Student: The target is an ArnR1-like winged helix-turn-helix domain-containing protein from Planctomycetaceae.

Target sequence: MTDCMTDITAPRRLDDSSRRLLEAYAASTAVLLATNPEHDGRIDRLHDVDGLTDDELPMLHGQLLAAGLIEFDLNDRDGGVYSITSEGKRLLSKTSEAESESDAA

Starting nanobody, numbered sequentially along the chain: QVQLQESGGGLVQPGGSLRLSCAASGFTVSDYIMGWFRQAPGKEREFVAASLSRYGITNYADSVKGRFTISTDNAKNTVYLQMNSLNSGDTAVYYCAALPFRPGVGRYLEDASYWGQGTQVTVSS

In silico complex, binder last:
Amino acid sequence: MTDCMTDITAPRRLDDSSRRLLEAYAASTAVLLATNPEHDGRIDRLHDVDGLTDDELPMLHGQLLAAGLIEFDLNDRDGGVYSITSEGKRLLSKTSEAESESDAA
Amino acid sequence: QVQLQESGGGLVQPGGSLRLSCAASGFTVSDYIMGWFRQAPGKEREFVAASLSRYGITNYADSVKGRFTISTDNAKNTVYLQMNSLNSGDTAVYYCAALPFRPGVGRYLEDASYWGQGTQVTVSS
């Protein structure tokens, strides 16, 4: 019997809310790096993300973590720090190119 | 045809205030990392403040935290720098800079493709 933990119905594409949170992490990281190029890219857990409710944020963080799109550093327990992964950046870059190409037509 | 036009510079007494404006055309400021830099005579250009207003994100150089505030009026496509408690160390030419933000693509603001021509701020006793 196949392991039920190998159910692959988990989304491979981001829904709008998950994408918005991932974009918020990418945006926060981009501003930090744009203004301090020596910053390591790890940031505090985001709150008050435009277009998302506070009730959604814990689930959306869980989804992004499970999908390997952001990662959490356990060594910084009190606030915890997050970073967008290479896969998260790649996902946003692919979708951004598609949207940009559509708009630019 | 991206253009940035700074204004609002001038002569001000120590402890005084000024507000700089950066009017942008050819792009939407909320989609760009907008930054303020300054350069005093004989010094390298240094970061002052940056924002990415679509996401409500700001960052400040330590030397200006608590005294300067960056803000954006999206309807006017204009970025502001409110400068309070000015001192002689704030004397410089202030530049507005713009760097496209694309999700998943990172670049340094110092590599910004677009700069204004600058506006002089002079703090004199």
């Amino acid at each position: 019997m196949t392991d039920c933990m190998t159910d692959i119905t988990a989304p491979r594409r981001l829904d709008d809310s998950s994408r918005r949170l991932l974009e918020a992490y990418a945006a926060s990281t981009a501003v930090l790096l744009a203004t301090n190029p020596e910053h390591d890219g790890r940031i505090d857990r985001l709150h008050d993300v435009d277009g998302l409710t506070d009730d959604e944020l814990p689930m959306l963080h869980g989804q992004l973590l499970a999908a390997g799109l952001i990662e959490f550093d356990l060594n910084d327990r009190d606030g915890g720090v997050y970073s967008i992964t290479s896969e998260g950046k790649r996902l946003l870059s692919k979708t951004s190119e598609a949207e940009s190409e559509s708009d630019a037509a | 045809q991206v253009q940035l036009q700074e204004s609002g510079g001038g002569l001000v007494q120590p402890g005084g205030s000024l507000r700089l404006s950066c009017a942008a055309s050819g792009f939407t400021v909320s989609d760009y990392i907008m930054g303020w830099f300054r350069q005093a005579p004989g010094k390298e250009r240094e970061f002052v403040a940056a924002s990415l207003s679509r996401y409500g994100i700001t960052n400040y150089a330590d030397s200006v935290k608590g005294r300067f505030t960056i803000s954006t009026d999206n309807a006017k496509n204009t970025v502001y720098l409110q400068m309070n408690s000015l001192n002689s160390g704030d004397t410089a030419v202030y530049y507005c800079a713009a760097l496209p933000f694309r999700p998943g693509v990172g670049r340094y603001l110092e590599d910004a493709s677009y700069w204004g021509q600058g506006t002089q701020v002079t703090v004199s006793s």

Tutor: All structures and outcomes here are computed predictions, with no experimental check.

Student: What does R107Y do? The binder's R107, in CDR3, only grazes target A34.

Tutor: The predicted effect is neutral, so the starting design stays. Y107 finds no lasting contact. Elsewhere, binder R102 and L109 lose hydrogen bonds to target S100 and A34, and binder Y108 leaves target P37. The contacts don't explain why this costs nothing.

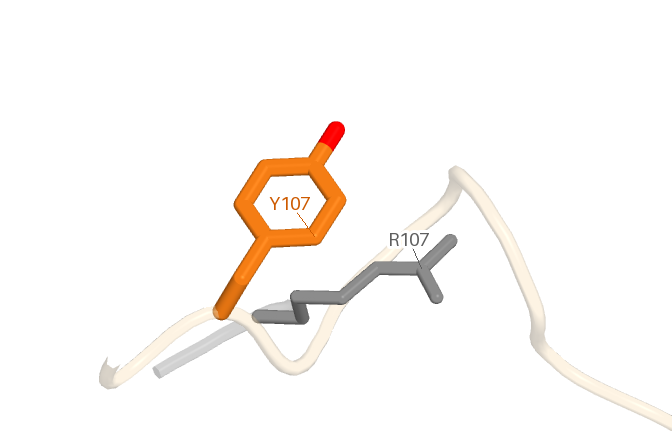
R107Y, with the old side chain gray and the new one orange; target residues are blue in close-ups, but none is near enough here. Throughout, dashed lines are the polar contacts of just the one model drawn; a bond that most other predictions lack is treated as absent in the text.

Student: And Y55D? This CDR2 tyrosine hydrogen-bonds to target E23 and rests against both E23 and A27.

Tutor: It is predicted to diminish binding, and the mutant cannot be placed reliably. Aspartate probably suffers from removing the ring while bringing a negative charge near a glutamate.

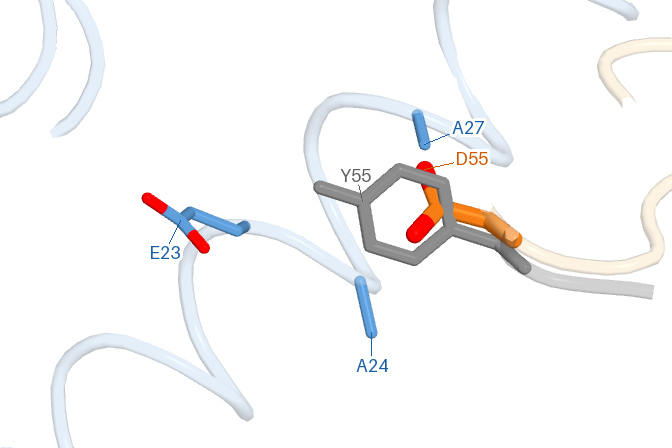
Y55D with target E23, A24 and A27.

Student: What about F101Y/E110N in CDR3? F101 lies against target A26, A27 and A30, while E110 brushes A34.

Tutor: The predicted effect is positive, making this the best design so far. Y101 stays against A27 and A30 and hydrogen-bonds to the A27 backbone. N110 has no steady contact, and binder R102 loses its bond to target S100. Small alanines leave a helix backbone accessible, which may suit tyrosine's hydroxyl, but neither mutation can be credited separately.

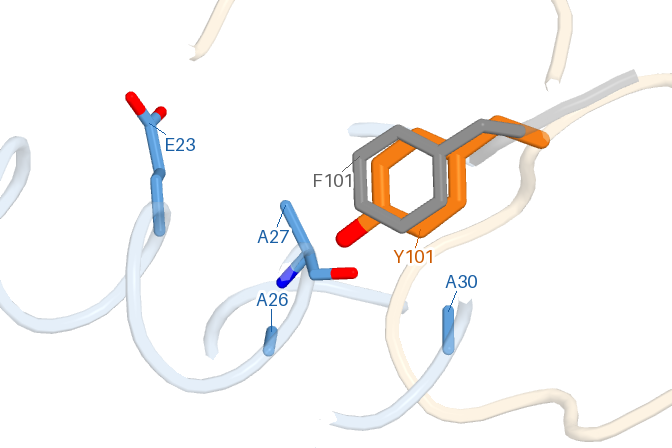
F101Y with target E23, A26, A27 and A30.

Student: What happens with G106Y? That CDR3 glycine only skims target L33.

Tutor: It is predicted to boost binding and joins the best design so far. Y106 settles against target T29, A30, L33 and K89. The side chain probably fills a patch that glycine leaves bare.

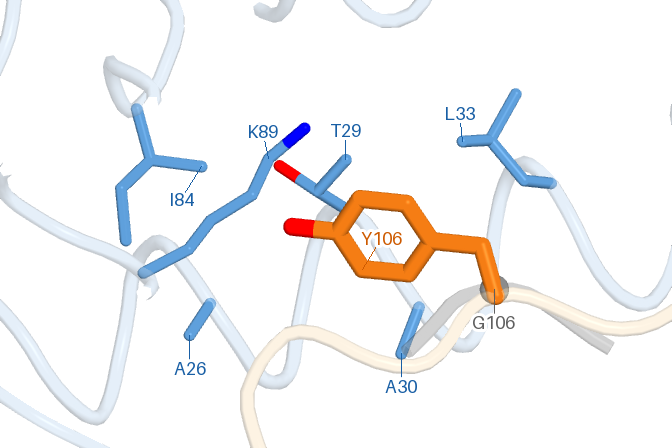
G106Y with target A26, T29, A30, L33, I84 and K89.

Student: Consider I57L/L99S/Y101N/L109V. I57 in CDR2 touches target A27, S28 and V31, and Y101 has its hold on A27 and A30. In CDR3, L99 grazes target A34, while L109 leans on it and shares a backbone-to-backbone hydrogen bond with it.

Tutor: The predicted effect is strongly negative, with no dependable binding pose. Several contacts along one helix are disturbed together, so the blame cannot be divided.

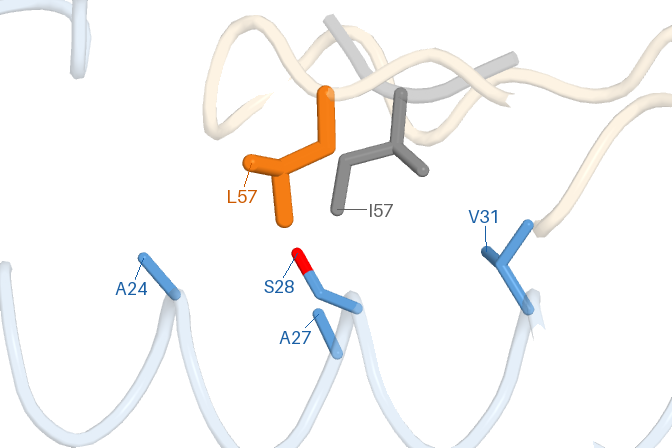
I57L with target A24, A27, S28 and V31.

Student: How does I33V/Y101F fare? Binder I33, in CDR1, meets target A30, V31 and A34, and Y101 bonds to the A27 backbone.

Tutor: Together they are predicted to diminish binding. The shorter V33 only just reaches V31 and A34, while F101 covers A26, A27 and A30 without the hydrogen bond. Either loss could be responsible.

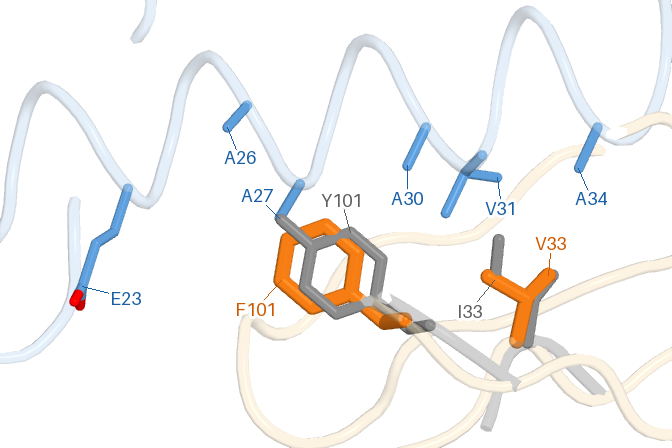
Y101F and I33V with target E23, A26, A27, A30, V31 and A34.

Student: What of G56S, at a CDR2 position with no steady target contact?

Tutor: Predicted binding is essentially unchanged, and the mutation is not kept. S56 hydrogen-bonds to target D50, in a loop. Such a bond may do little more than replace one with water.

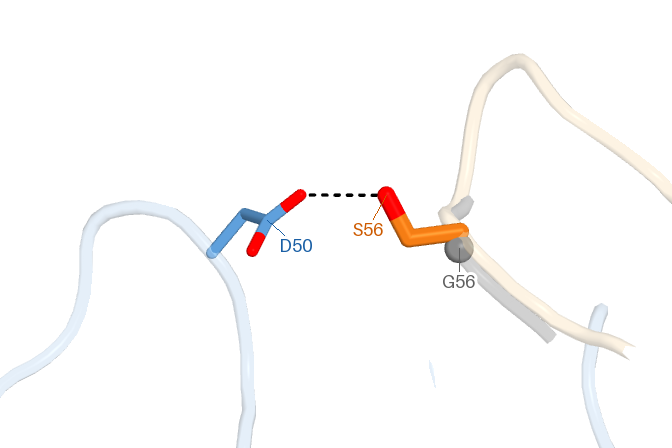
G56S with target D50.

Student: Suppose it comes as G56S/P103V/Y108N/S113D. In CDR3, P103 touches target L92, and Y108 touches A34 and P37. Neither G56 nor S113 has a lasting contact.

Tutor: This mutant is predicted to boost binding, and all its mutations enter the best design so far. S56 bonds to D50, V103 reaches K89 as well as L92, N108 keeps P37, and D113 stays clear. Binder I33 lets go of target A34, and binder Y106 of K89. Since G56S alone is neutral, the gain probably involves the others, perhaps valine's fit against the helix bearing L92.

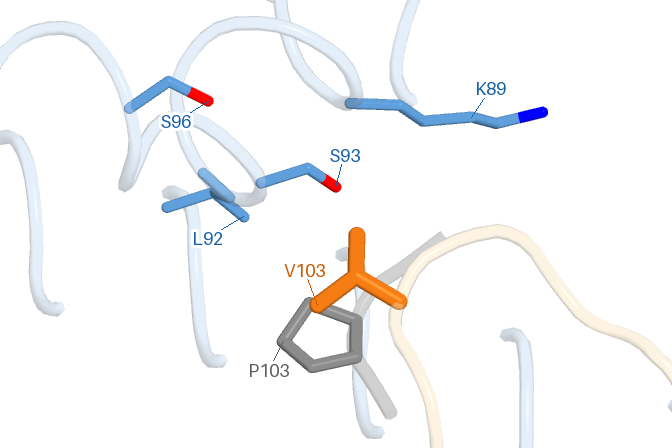
P103V with target K89, L92, S93 and S96.

Student: What about I33T/L52V/Y55N/Y101F? Binder I33 touches target A30 and V31, L52 in CDR2 touches A27 and V31, Y55 touches E23 and A27, and Y101 bonds to A27.

Tutor: The predicted effect is severely negative, and no trustworthy pose emerges. Smaller or more polar side chains probably strip the cover from the alanine-rich helix, and the hydroxyl at binder position 101 goes too.

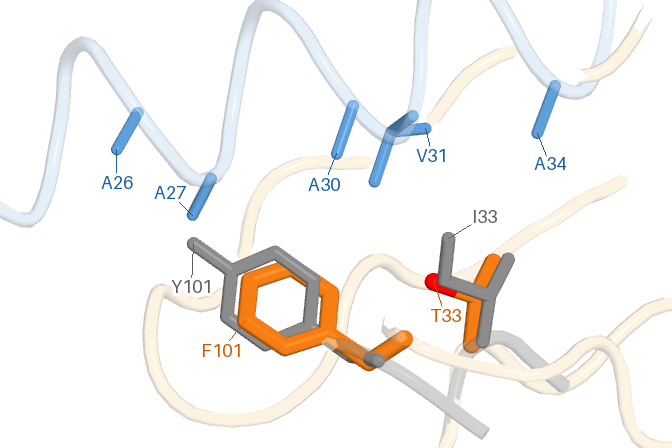
Y101F and I33T with target A26, A27, A30, V31 and A34, the mutant laid onto the earlier design's pose.

Student: And Y101S alone, replacing the ring that sits on target A27 and A30 and bonds to the backbone?

Tutor: It is predicted to diminish binding sharply. S101 makes no steady contact. Serine keeps a hydroxyl, but apparently the ring is needed to cover the helix and carry that group within reach.

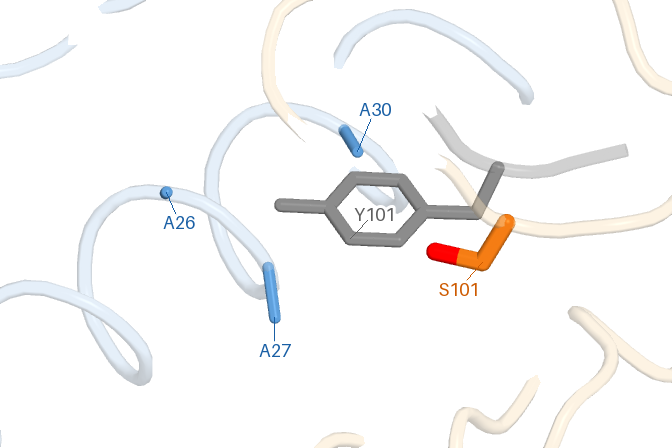
Y101S with target A26, A27 and A30.

Student: What does S56R do to the position that hydrogen-bonds to target D50?

Tutor: The predicted effect is neutral, so serine stays. R56 lies against D50 and forms a salt bridge, while binder V103 loses target K89. With glycine, serine and arginine faring alike in single mutations, this position seems to contribute little.

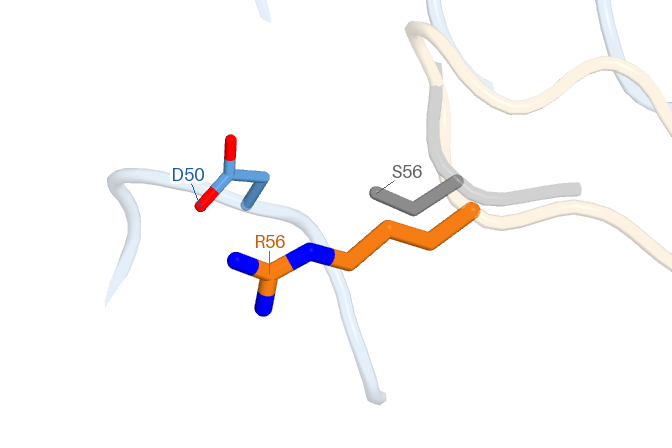
S56R with target D50.

Student: Take L52F/L99K/Y101R/L109P. L52 touches target A27 and V31, Y101 holds A27 and A30, L99 brushes A34, and L109 bonds to its backbone.

Tutor: This is predicted to diminish binding greatly, leaving the pose uncertain. Possible causes include crowding by phenylalanine, charges beside a nonpolar surface, and proline's constrained backbone, which has no amide hydrogen to donate.

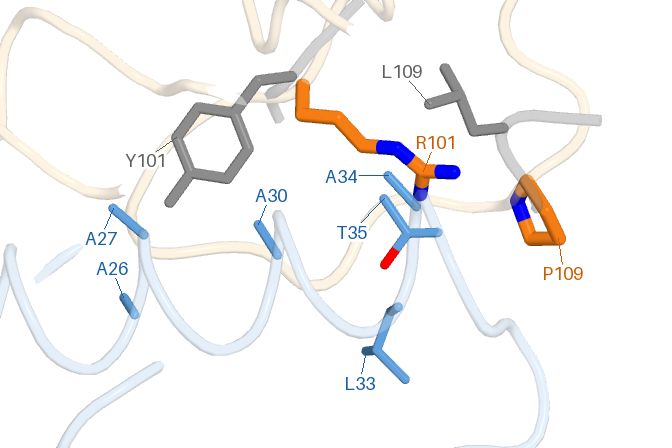
Y101R and L109P with target A26, A27, A30, L33, A34 and T35.

Student: How about S56G/Y101F/Y106G/R107G? S56 and Y101 bond to target D50 and A27, Y106 covers T29, A30 and L33, and R107 skims L33 and A34.

Tutor: The predicted effect is negative. G56 and G106 lose their contacts, F101 lies on A26, A27 and A30 without a hydrogen bond, and G107 skims as before. Undoing the helpful G106Y probably contributes, though it is not isolated here.

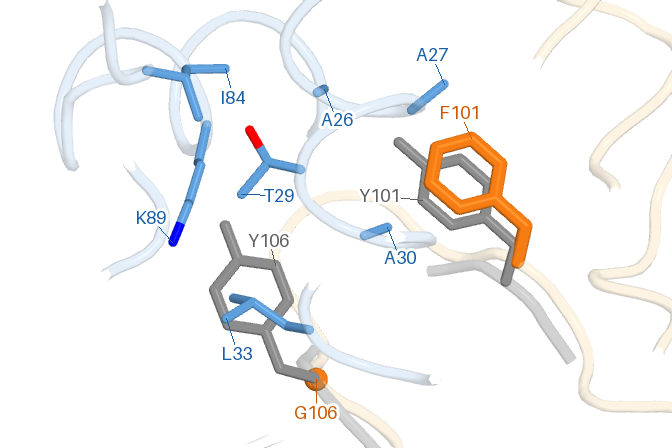
Y101F and Y106G with target A26, A27, T29, A30, L33, I84 and K89.

Student: What comes of Y55I/L109N? Y55 rests on target E23 and A27, and L109 both touches and bonds to A34.

Tutor: A large negative effect is predicted. I55 keeps E23 and A27, but N109 has no lasting contact and the pose shifts. Binder L52 leaves target A27 and V31, and Y101 loses its hydrogen bond. Leucine may help anchor the loop, although Y55I could also be at fault.

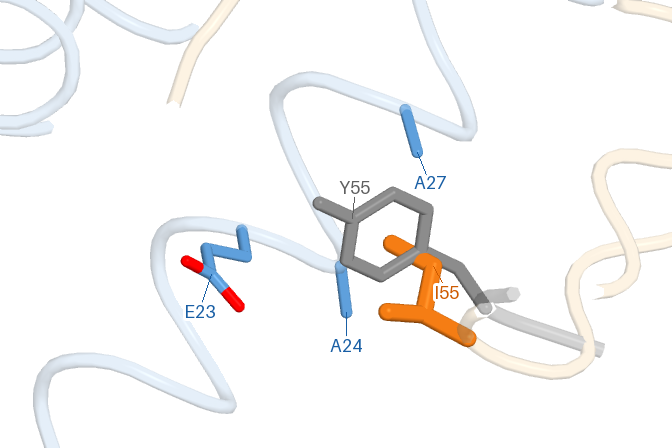
Y55I with target E23, A24 and A27.

Student: And G104S/N108A in CDR3? G104 grazes target K89, and N108 touches P37.

Tutor: No real change in binding is predicted, and neither is kept. S104 brushes K89 and S93, A108 still touches P37, and binder I33 regains target A34. A small side chain seems sufficient beside P37.

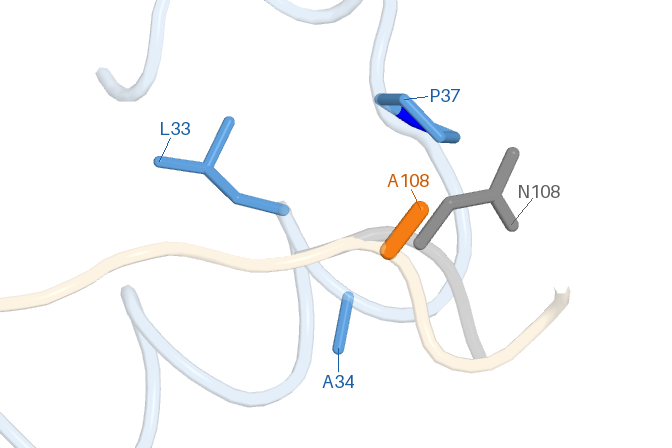
N108A with target L33, A34 and P37.

Student: What about S56G/Y101K/R107Y/L109I? S56, Y101 and L109 bond to target D50, A27 and A34 respectively, and R107 skims L33 and A34.

Tutor: The mutant is predicted to diminish binding steeply and has no reliable placement. Earlier single mutations at binder positions 56 and 107 are neutral, so suspicion falls on losing the ring at 101 or reshaping the leucine at 109.

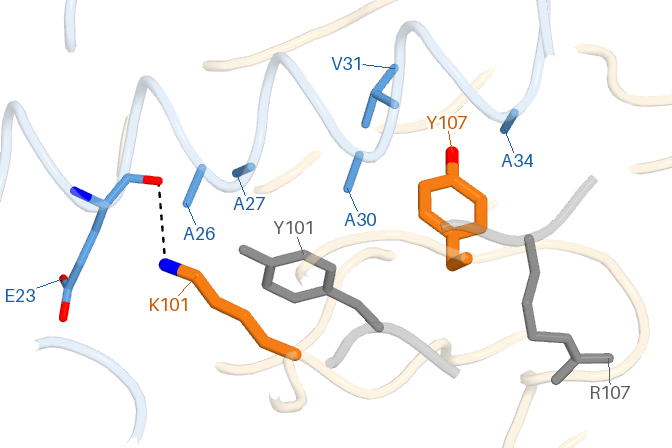
Y101K and R107Y with target E23, A26, A27, A30, V31 and A34.

Student: Consider S56G/V103I/N108P/L109P. S56 bonds to target D50, V103 touches K89 and L92, N108 touches P37, and L109 holds A34.

Tutor: Here the predicted effect is strongly negative. I103 meets E23 and L92, while G56, P108 and P109 have no steady contacts. Adjacent prolines may bend CDR3 away from A34 and P37, but no mutation is singled out.

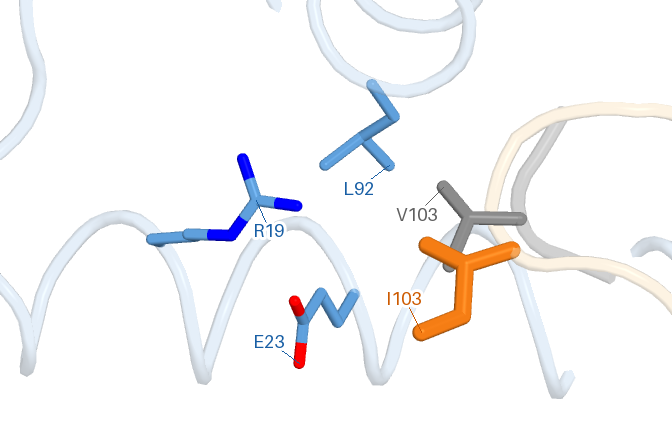
V103I with target R19, E23 and L92, the old binder laid onto the new pose.

Student: What does Y106D do, given that the ring covers target T29, A30 and L33?

Tutor: Its predicted effect is about neutral, so tyrosine stays. D106 keeps L33 and forms a salt bridge with target K89. The charge pairing may compensate for the smaller contact surface, and glycine offers neither.

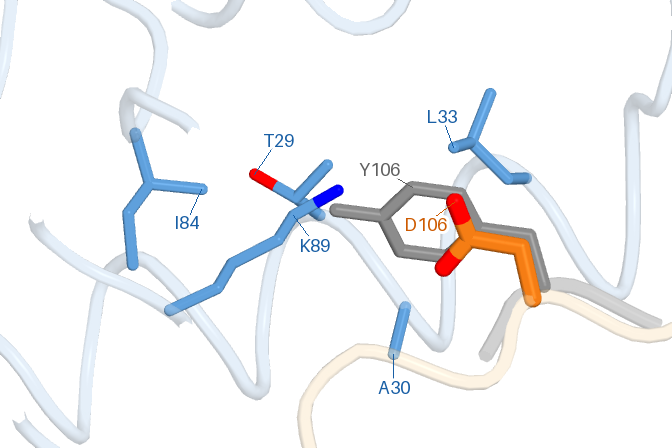
Y106D with target T29, A30, L33, I84 and K89.

Student: And I33T/N59D/Y106F/R107H? Binder I33 touches target A30 and V31, N59 in CDR2 hydrogen-bonds to T35, Y106 covers T29, A30 and L33, and R107 skims L33 and A34.

Tutor: They are predicted to diminish binding markedly. T33 only grazes V31, and D59 bonds to T35 and N36. F106 keeps the ring's contacts and adds K89, which binder V103 loses, while H107 skims as before. Lost nonpolar contact at binder position 33 or the new charge at 59 could outweigh the additions.

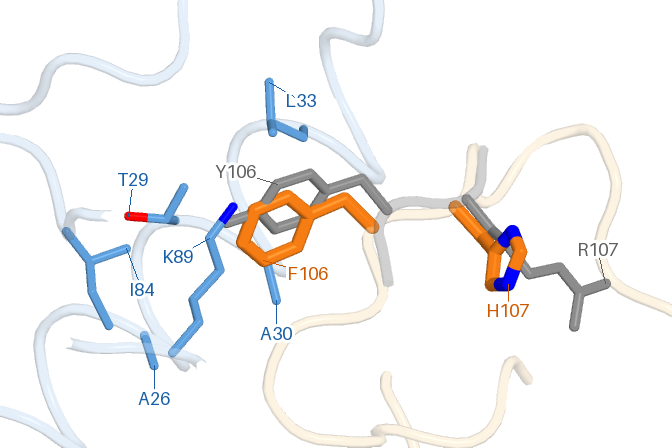
Y106F and R107H with target A26, T29, A30, L33, I84 and K89.

Student: Which design is best overall?

Tutor: The one carrying G56S/F101Y/P103V/G106Y/Y108N/E110N/S113D. It is predicted to bind far better than the start, with a confidently modelled interface.

Final sequence: QVQLQESGGGLVQPGGSLRLSCAASGFTVSDYIMGWFRQAPGKEREFVAASLSRYSITNYADSVKGRFTISTDNAKNTVYLQMNSLNSGDTAVYYCAALPYRVGVYRNLNDADYWGQGTQVTVSS

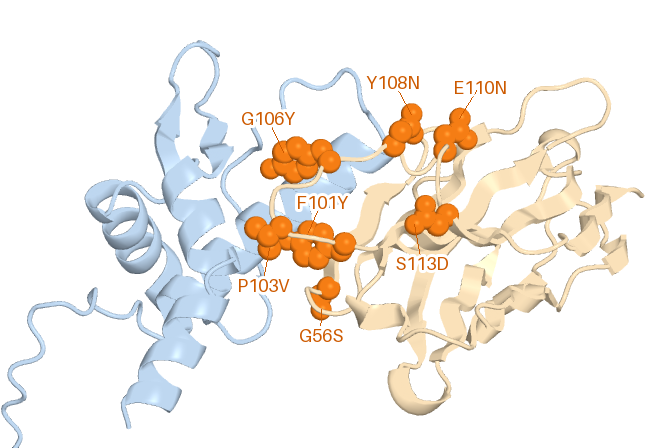
The final complex, with the target pale blue, the binder pale orange and side chains that differ from the start as orange spheres.

Student: What does this target want from a binder?

Tutor: The predictions favor covering the small, largely nonpolar helix face at target A27, A30, V31 and A34. Binder I33, L52, I57 and L109 supply aliphatic side chains, and L109 adds a backbone hydrogen bond, though these positions change only in combinations. Binder position 101 favors an aromatic ring, apparently best as tyrosine reaching the A27 backbone, and position 55 prefers tyrosine to aspartate beside target E23.

Around that core, binder position 106 does well with either tyrosine or an aspartate paired with target K89. Binder V103 meets target K89 and L92, and binder N59 and framework F47 meet target T35. Binder positions 56 and 108 look more tolerant.

The predictions argue against shrinking or charging the core side chains, and against prolines at binder positions 108 and 109. They also suggest that an extra hydrogen bond or salt bridge to target D50 adds little by itself.